# Shaping a minibinder against a Glycomyces PAS domain

An arginine stands out in this binding site as the only residue contributed by a helix; the rest come from strands and loops. The target is a PAS domain-containing protein from Glycomyces, and the binder is an 89-residue minibinder. All structures and binding effects here are computed, and none has been tested experimentally.

Target sequence: MTASADACLLLAADTRIVAVSRAARQVLGFGPEVAFAMPRFLDAGIRFLDFTAGAHPLVDSELARLAPVQALQTDGLERSLMRIEHRGVHRTFDVTASPLHSPPRLDAVGSLVFLNPIGPT

Starting binder: MREAQLRRFAQIVPIFDEFADEADGGRLKVRIEFAVSSEGYVYHLTATLIDPDGAPYTRRVTIPADPSFIARLRAALRSFLRAVRRRRR

Folding the sequences together gives this model.
Amino acid sequence: MTASADACLLLAADTRIVAVSRAARQVLGFGPEVAFAMPRFLDAGIRFLDFTAGAHPLVDSELARLAPVQALQTDGLERSLMRIEHRGVHRTFDVTASPLHSPPRLDAVGSLVFLNPIGPT
Amino acid sequence: MREAQLRRFAQIVPIFDEFADEADGGRLKVRIEFAVSSEGYVYHLTATLIDPDGAPYTRRVTIPADPSFIARLRAALRSFLRAVRRRRR
């Protein structure tokens, strides 16, 4: 069965994962329990990689620049590439993160994140 | 309360599970951007269906940032997907 909608998830303002679409669980390797456990995005077991041939784990400064984290800091629409390892395979996403507001409060309540796969399956 | 607003926004996510089969073999891409306009606070929604065999179909909609936002978002996506299916015939 092929999901035809983008993978998406909602982060709270402290980056905890509050909701995850079926497609996002599949591509990120989450079980259904993730929305109950509500781990922080960077602590959820995702293996983030750089774009070098060595595919090294990202360091803290690089992790902070990932769109899902950065959008909550800048309070604006952010976009970044994101490379992960899942089941021994490298996958790359074009990631957008949109802070959500509930006026009249202007600080973000959370961030809505979309993961768009790039390249072959 | 912030927690209640977050719980309401969490309802956006299952909309994408709901419409997965309605994309009819294409891939639905969505961007949402909060903005301040002359008429108040809004969200600009850009929806694109990326057809595996054809050109992408894109629609932009502006939705007020009020308590009806999620219902209007769902309706806009449903309308978009139905319009794309009609044009594919």

Each candidate carries mutations in the binder and is compared with the parent, the best design up to that point.

## 1. L6E+R7Y+F16I

What does L6E+R7Y+F16I do to the binder's first helix?

Predicted affinity decreases. Binder Leu6 rests against target Leu10, Ala12, Val18 and Val109, whereas glutamate keeps only Ala12. Position 7 has no steady contact in either form, and Ile16 retains phenylalanine's partners, target Cys8 and Phe114. A charge on a nonpolar patch is the likeliest cost, though it is not tested alone.

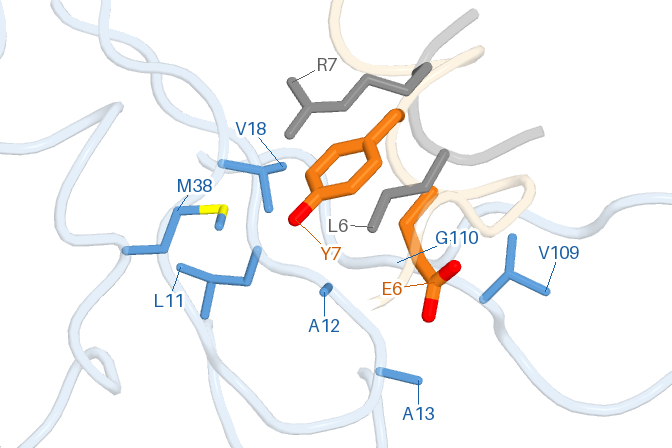
L6E and R7Y near target Ala12, Val18 and Val109, with old side chains in gray, new ones in orange and target residues in blue. Each close-up shows one of several predicted models, with close polar atoms joined by dashes; only those that persist from model to model count as bonds in the text.

## 2. R2A+D17K+R27K

How does the binder respond to R2A+D17K+R27K?

It ranks far worse, and the model cannot place it reliably. In the parent, helix residue Arg2 forms a salt bridge with target Asp107 and a hydrogen bond to the Ala108 backbone, neither possible for an alanine side chain. Binder Asp17 lies against target Ser21 and Arg22, where lysine could be repelled. Binder Arg27, on the first strand, only grazes the target, making the other mutations stronger suspects.

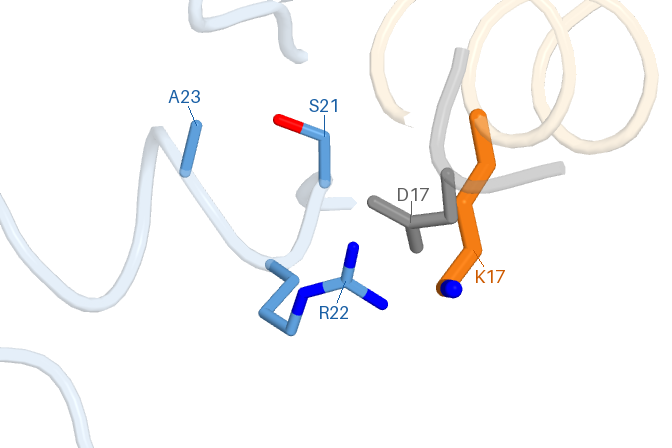
D17K beside target Ser21 and Arg22, with the candidate laid onto the parent's pose.

## 3. F34V

What follows from F34V in the first strand?

The candidate is predicted to bind worse. Binder Phe34 leans on His101 and Pro103 in a target loop, while valine merely brushes Ser98, Pro99 and His101. The short side chain probably cannot replace the ring's broad contact surface.

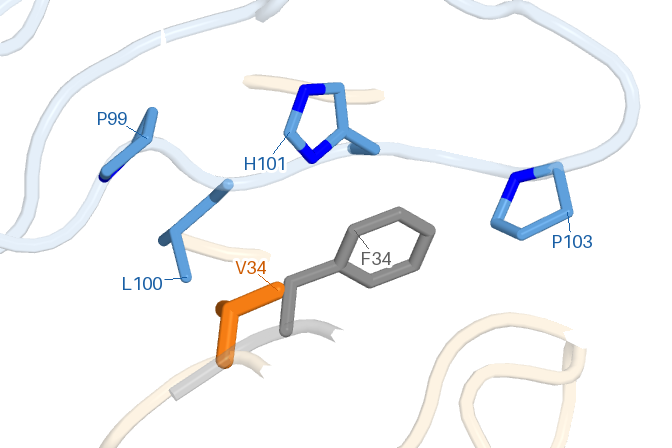
F34V next to target Pro99, His101 and Pro103.

## 4. I12V

How does I12V in the first helix fare?

This mutation is expected to reduce affinity. Both side chains meet target Leu112, but valine is a carbon shorter and may fill the space less snugly. A salt bridge also appears between binder Asp21 and target Arg22, evidently without offsetting the loss.

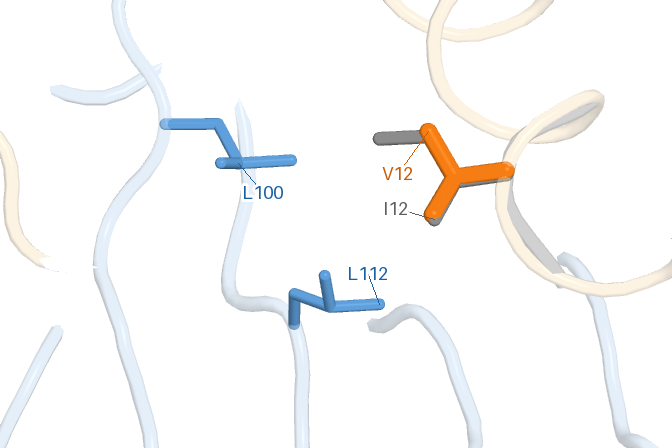
I12V near target Leu100 and Leu112.

## 5. A65V

What is the effect of A65V in a binder loop?

The candidate ranks worse. Alanine and valine both sit against target Pro103, so the contacts offer no clear explanation.

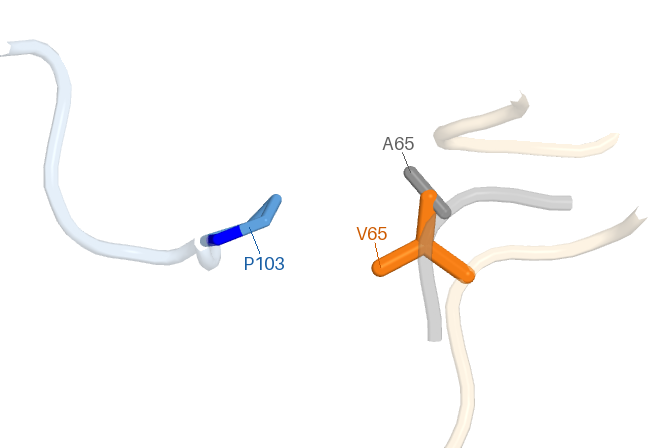
A65V beside target Pro103.

## 6. F34W

What happens with the larger ring of F34W?

The binder is predicted to bind more weakly. Tryptophan touches and hydrogen-bonds to target His101 but gives up Pro103, and binder Gln5 loses its hydrogen bond to target Ser102. Like valine, it suggests that reaching Pro103 matters here.

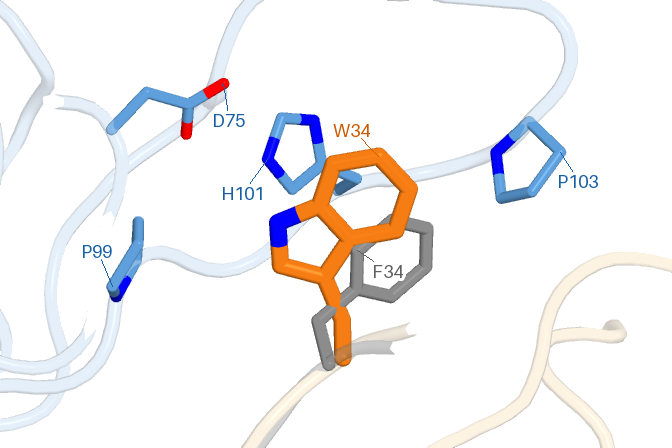
F34W among target Pro99, His101 and Pro103.

## 7. R31Q+F34Y+A65F

Where does R31Q+F34Y+A65F rank?

It comes out about level, and the parent stays. Binder strand position 31 remains peripheral, Tyr34 preserves contact with target His101 and Pro103, and Phe65 reaches target Ser102 as well as Pro103. Tyrosine's resemblance to phenylalanine may explain its fit, although gains and losses could be cancelling.

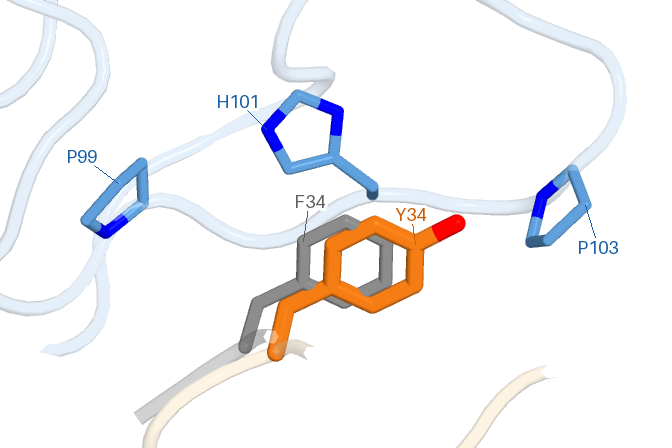
F34Y alongside target His101 and Pro103.

## 8. L6W+A10S+E33K

What does L6W+A10S+E33K bring?

Predicted affinity decreases sharply. Binder Trp6 keeps target Ala12 and Val18 but trades Leu10 and Val109 for Met38. Its helix neighbor at position 10 hardly meets the target as alanine or serine. On the first strand, Lys33 loses glutamate's contact with target Leu77. A poorly fitting tryptophan is plausible, but the charge reversal may contribute.

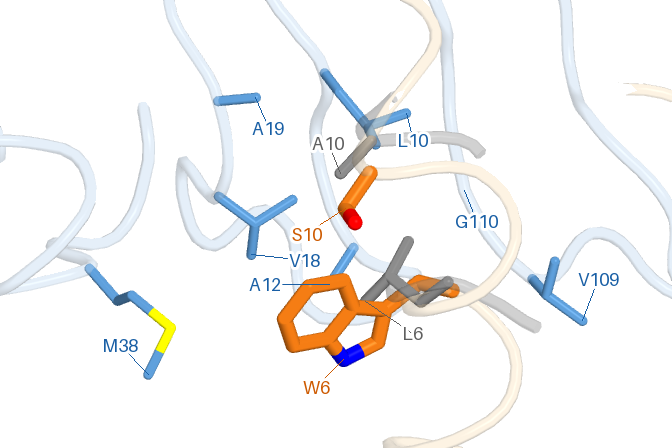
L6W and A10S near target Leu10, Ala12, Val18 and Met38.

## 9. F9T+V13I+Y41T

How does F9T+V13I+Y41T compare with the parent?

Predicted affinity is essentially unchanged, so the parent is kept. In the helix, binder Phe9 contacts target Leu100, His101 and Val109, while threonine meets Leu10 and Leu100. Binder Ile13 retains valine's partners: target Cys8, Leu9, Ala19, Val20 and Ser21. On the second strand, Thr41 loses tyrosine's hold on target Pro103 and Leu106. The whole pose shifts, perhaps accommodating the smaller residues.

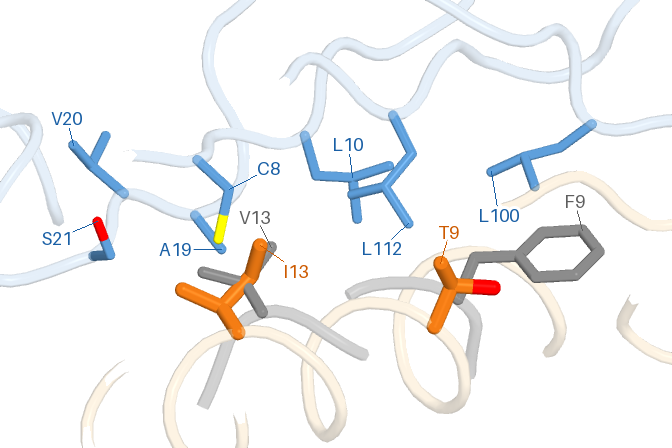
V13I and F9T near target Cys8, Leu10, Ala19 and Leu100.

## 10. F9T

What does F9T do on its own?

It is expected to reduce affinity greatly. The binder's threonine only skims target Leu10 and Leu100, leaving the aromatic ring's packing unreplaced. By inference, V13I, Y41T or both compensate in the preceding candidate, possibly through the shifted pose.

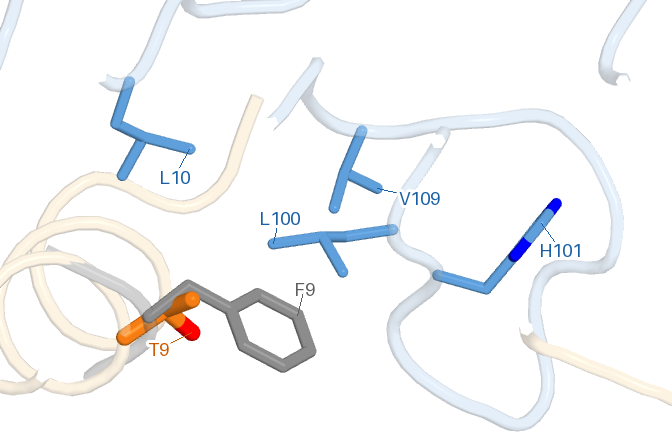
F9T near target Leu100, His101 and Val109.

## 11. A23L

What comes of A23L, in the loop after the first helix?

Predicted affinity increases, and this candidate becomes the parent. Alanine grazes target Ser4, and leucine lightly touches both Ala3 and Ser4. It may help settle the target's N-terminal segment, but such faint contacts explain little. The accompanying salt bridge from binder Asp21 to target Arg22 also appears in candidates that rank worse.

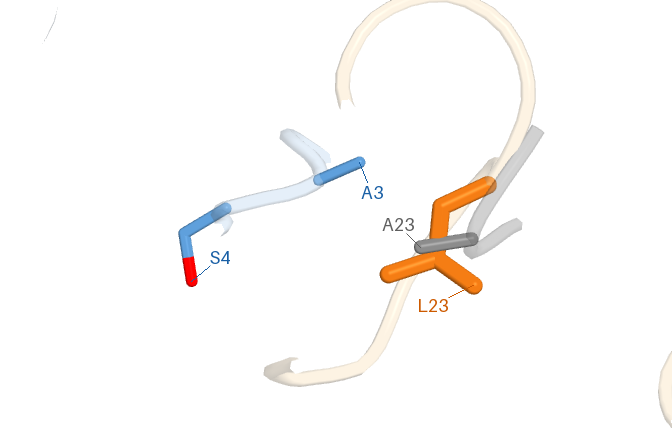
A23L beside target Ala3 and Ser4.

## 12. F9Y+F16L+Y41P

With Leu23 in place, how does F9Y+F16L+Y41P perform?

It is predicted to bind more tightly, and all three mutations pass into the new parent. Binder Tyr9 preserves the ring's packing on target Leu100, His101 and Val109 and adds a hydrogen bond to the His101 backbone. Binder Leu16 keeps target Phe114 but lets go of Cys8, while Pro41 keeps target Pro103 but not Leu106. The added hydrogen bond is an appealing explanation, yet no mutation can be credited separately.

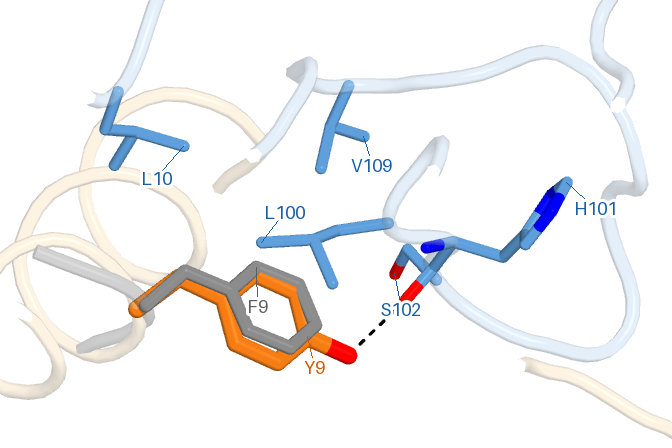
F9Y near target Leu100, His101 and Val109.

## 13. D17Y+F34Y+P41L

What does D17Y+F34Y+P41L do to this parent?

The candidate ranks far worse, with no dependable bound structure. The parent's Asp17 hydrogen-bonds to the backbone of target Arg22 and now also pairs with its charge, which tyrosine cannot do. Binder Phe34 and Pro41 both rest on target Pro103. Because F34Y is tolerated in candidate 7, losing the acid is a reasonable suspect, though Leu41 could also interfere.

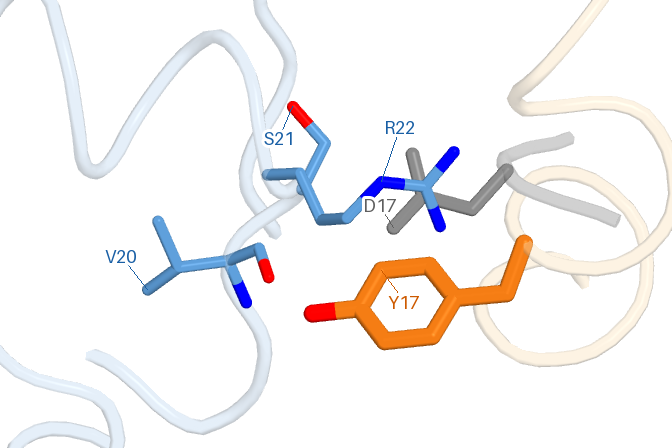
D17Y near target Ser21 and Arg22, with the candidate superimposed on the parent's pose.

## 14. V30I

How does V30I in the first strand turn out?

It ranks about the same and is not carried forward. Either side chain lies against target Phe114, and a backbone hydrogen bond appears between binder Ala20 and target Ala3. The extra carbon seems to fit without a clear benefit.

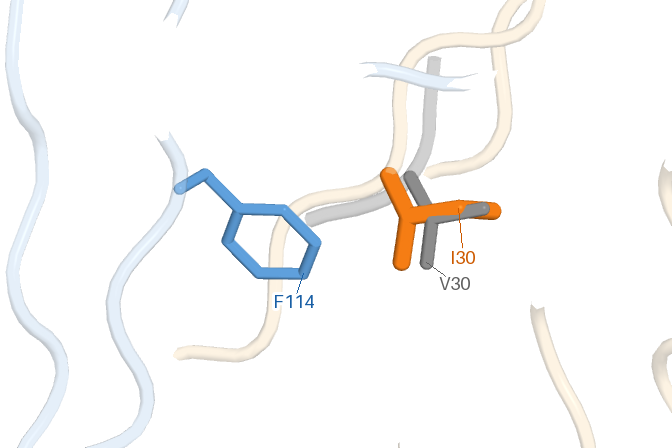
V30I beside target Phe114.

## 15. L6M+Y9R+F34Y

What is the result of L6M+Y9R+F34Y?

The candidate is predicted to bind much worse, and its placement is uncertain. Arginine replaces the binder ring that covers target Leu100 and Val109, potentially putting a charge against nonpolar surface. Flexible methionine replaces the leucine on target Leu10, Ala12 and Val18, and Tyr34 adds a hydroxyl to the ring that faces the target's His101 loop. Y9R looks the most disruptive chemically, but the effects cannot be separated.

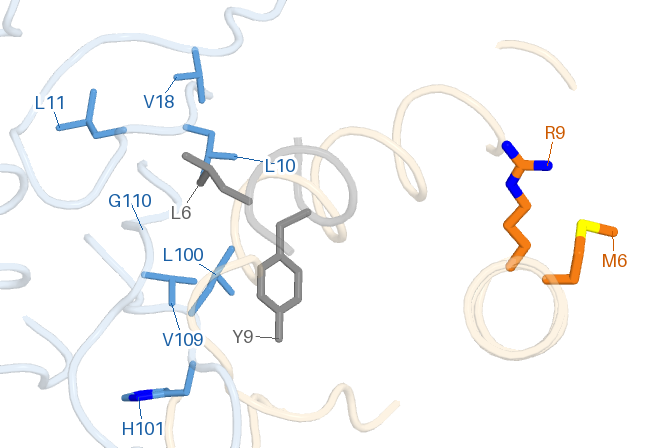
Y9R and L6M near target Leu10, Val18, Leu100 and Val109, with the candidate overlaid on the parent's pose.

## 16. D17E+L23K+R27L

How does the parent respond to D17E+L23K+R27L?

Predicted affinity holds roughly steady, and the parent remains. Binder Glu17 keeps target Ser21 and the hydrogen bond to the Arg22 backbone, but not the salt bridge. Lys23 loses the packing and backbone hydrogen bond that leucine makes with target Ala3 in this parent. Leu27 gives up arginine's salt bridge to target Asp6 and contact with Pro117. Backbone pairing with target Ser4 and Asp6 also disappears, so this edge of the interface may be forgiving.

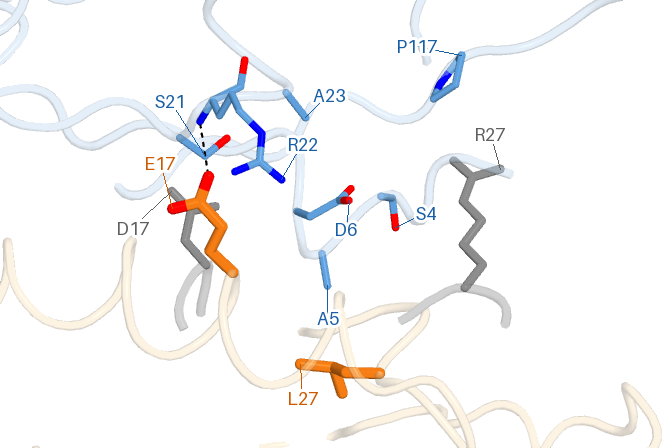
D17E and R27L near target Asp6, Ser21, Arg22 and Pro117.

## What this target favors

The best design is candidate 12, which carries F9Y+F16L+A23L+Y41P. It ranks better than the starting binder and has a confidently modeled interface.

Final binder: MREAQLRRYAQIVPILDEFADELDGGRLKVRIEFAVSSEGPVYHLTATLIDPDGAPYTRRVTIPADPSFIARLRAALRSFLRAVRRRRR

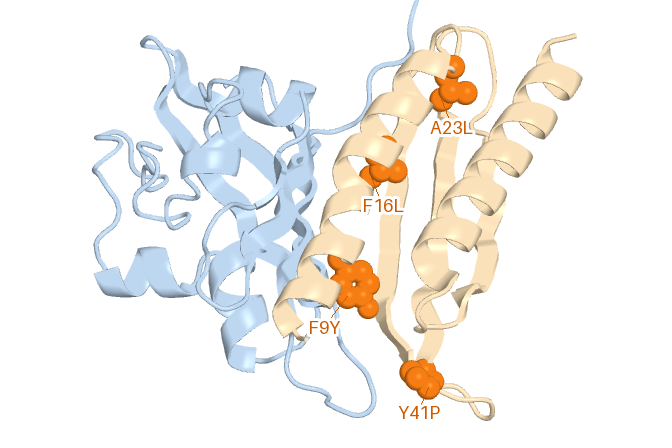
The final complex, with the target in pale blue, the binder in pale orange and side chains that differ from the start as orange spheres.

The predictions favor a first helix with a well-fitted nonpolar face: leucine at binder position 6 against target Leu10, Ala12 and Val18, an aromatic ring at 9 beside Leu100 and His101, and isoleucine at 12 against Leu112. Binder Val13 covers the target surface around Cys8 and Ala19, while Leu16 and valine or isoleucine at 30 meet target Phe114. Phenylalanine at binder position 34 spans target His101 and Pro103, with binder Pro41 and Tyr43 lining the same stretch. Leucine is preferred to alanine at binder position 23.

Around this core, the models support an acid at binder position 17 facing target Arg22 and, less directly, binder Arg2 facing target Asp107. They argue against shrinking binder positions 9, 12 or 34 in isolation, against tryptophan at 34 and against valine at 65. Charge or extra bulk at 6, arginine at 9, and lysine or tyrosine at 17 also look unfavorable, though that evidence comes only from combined mutations.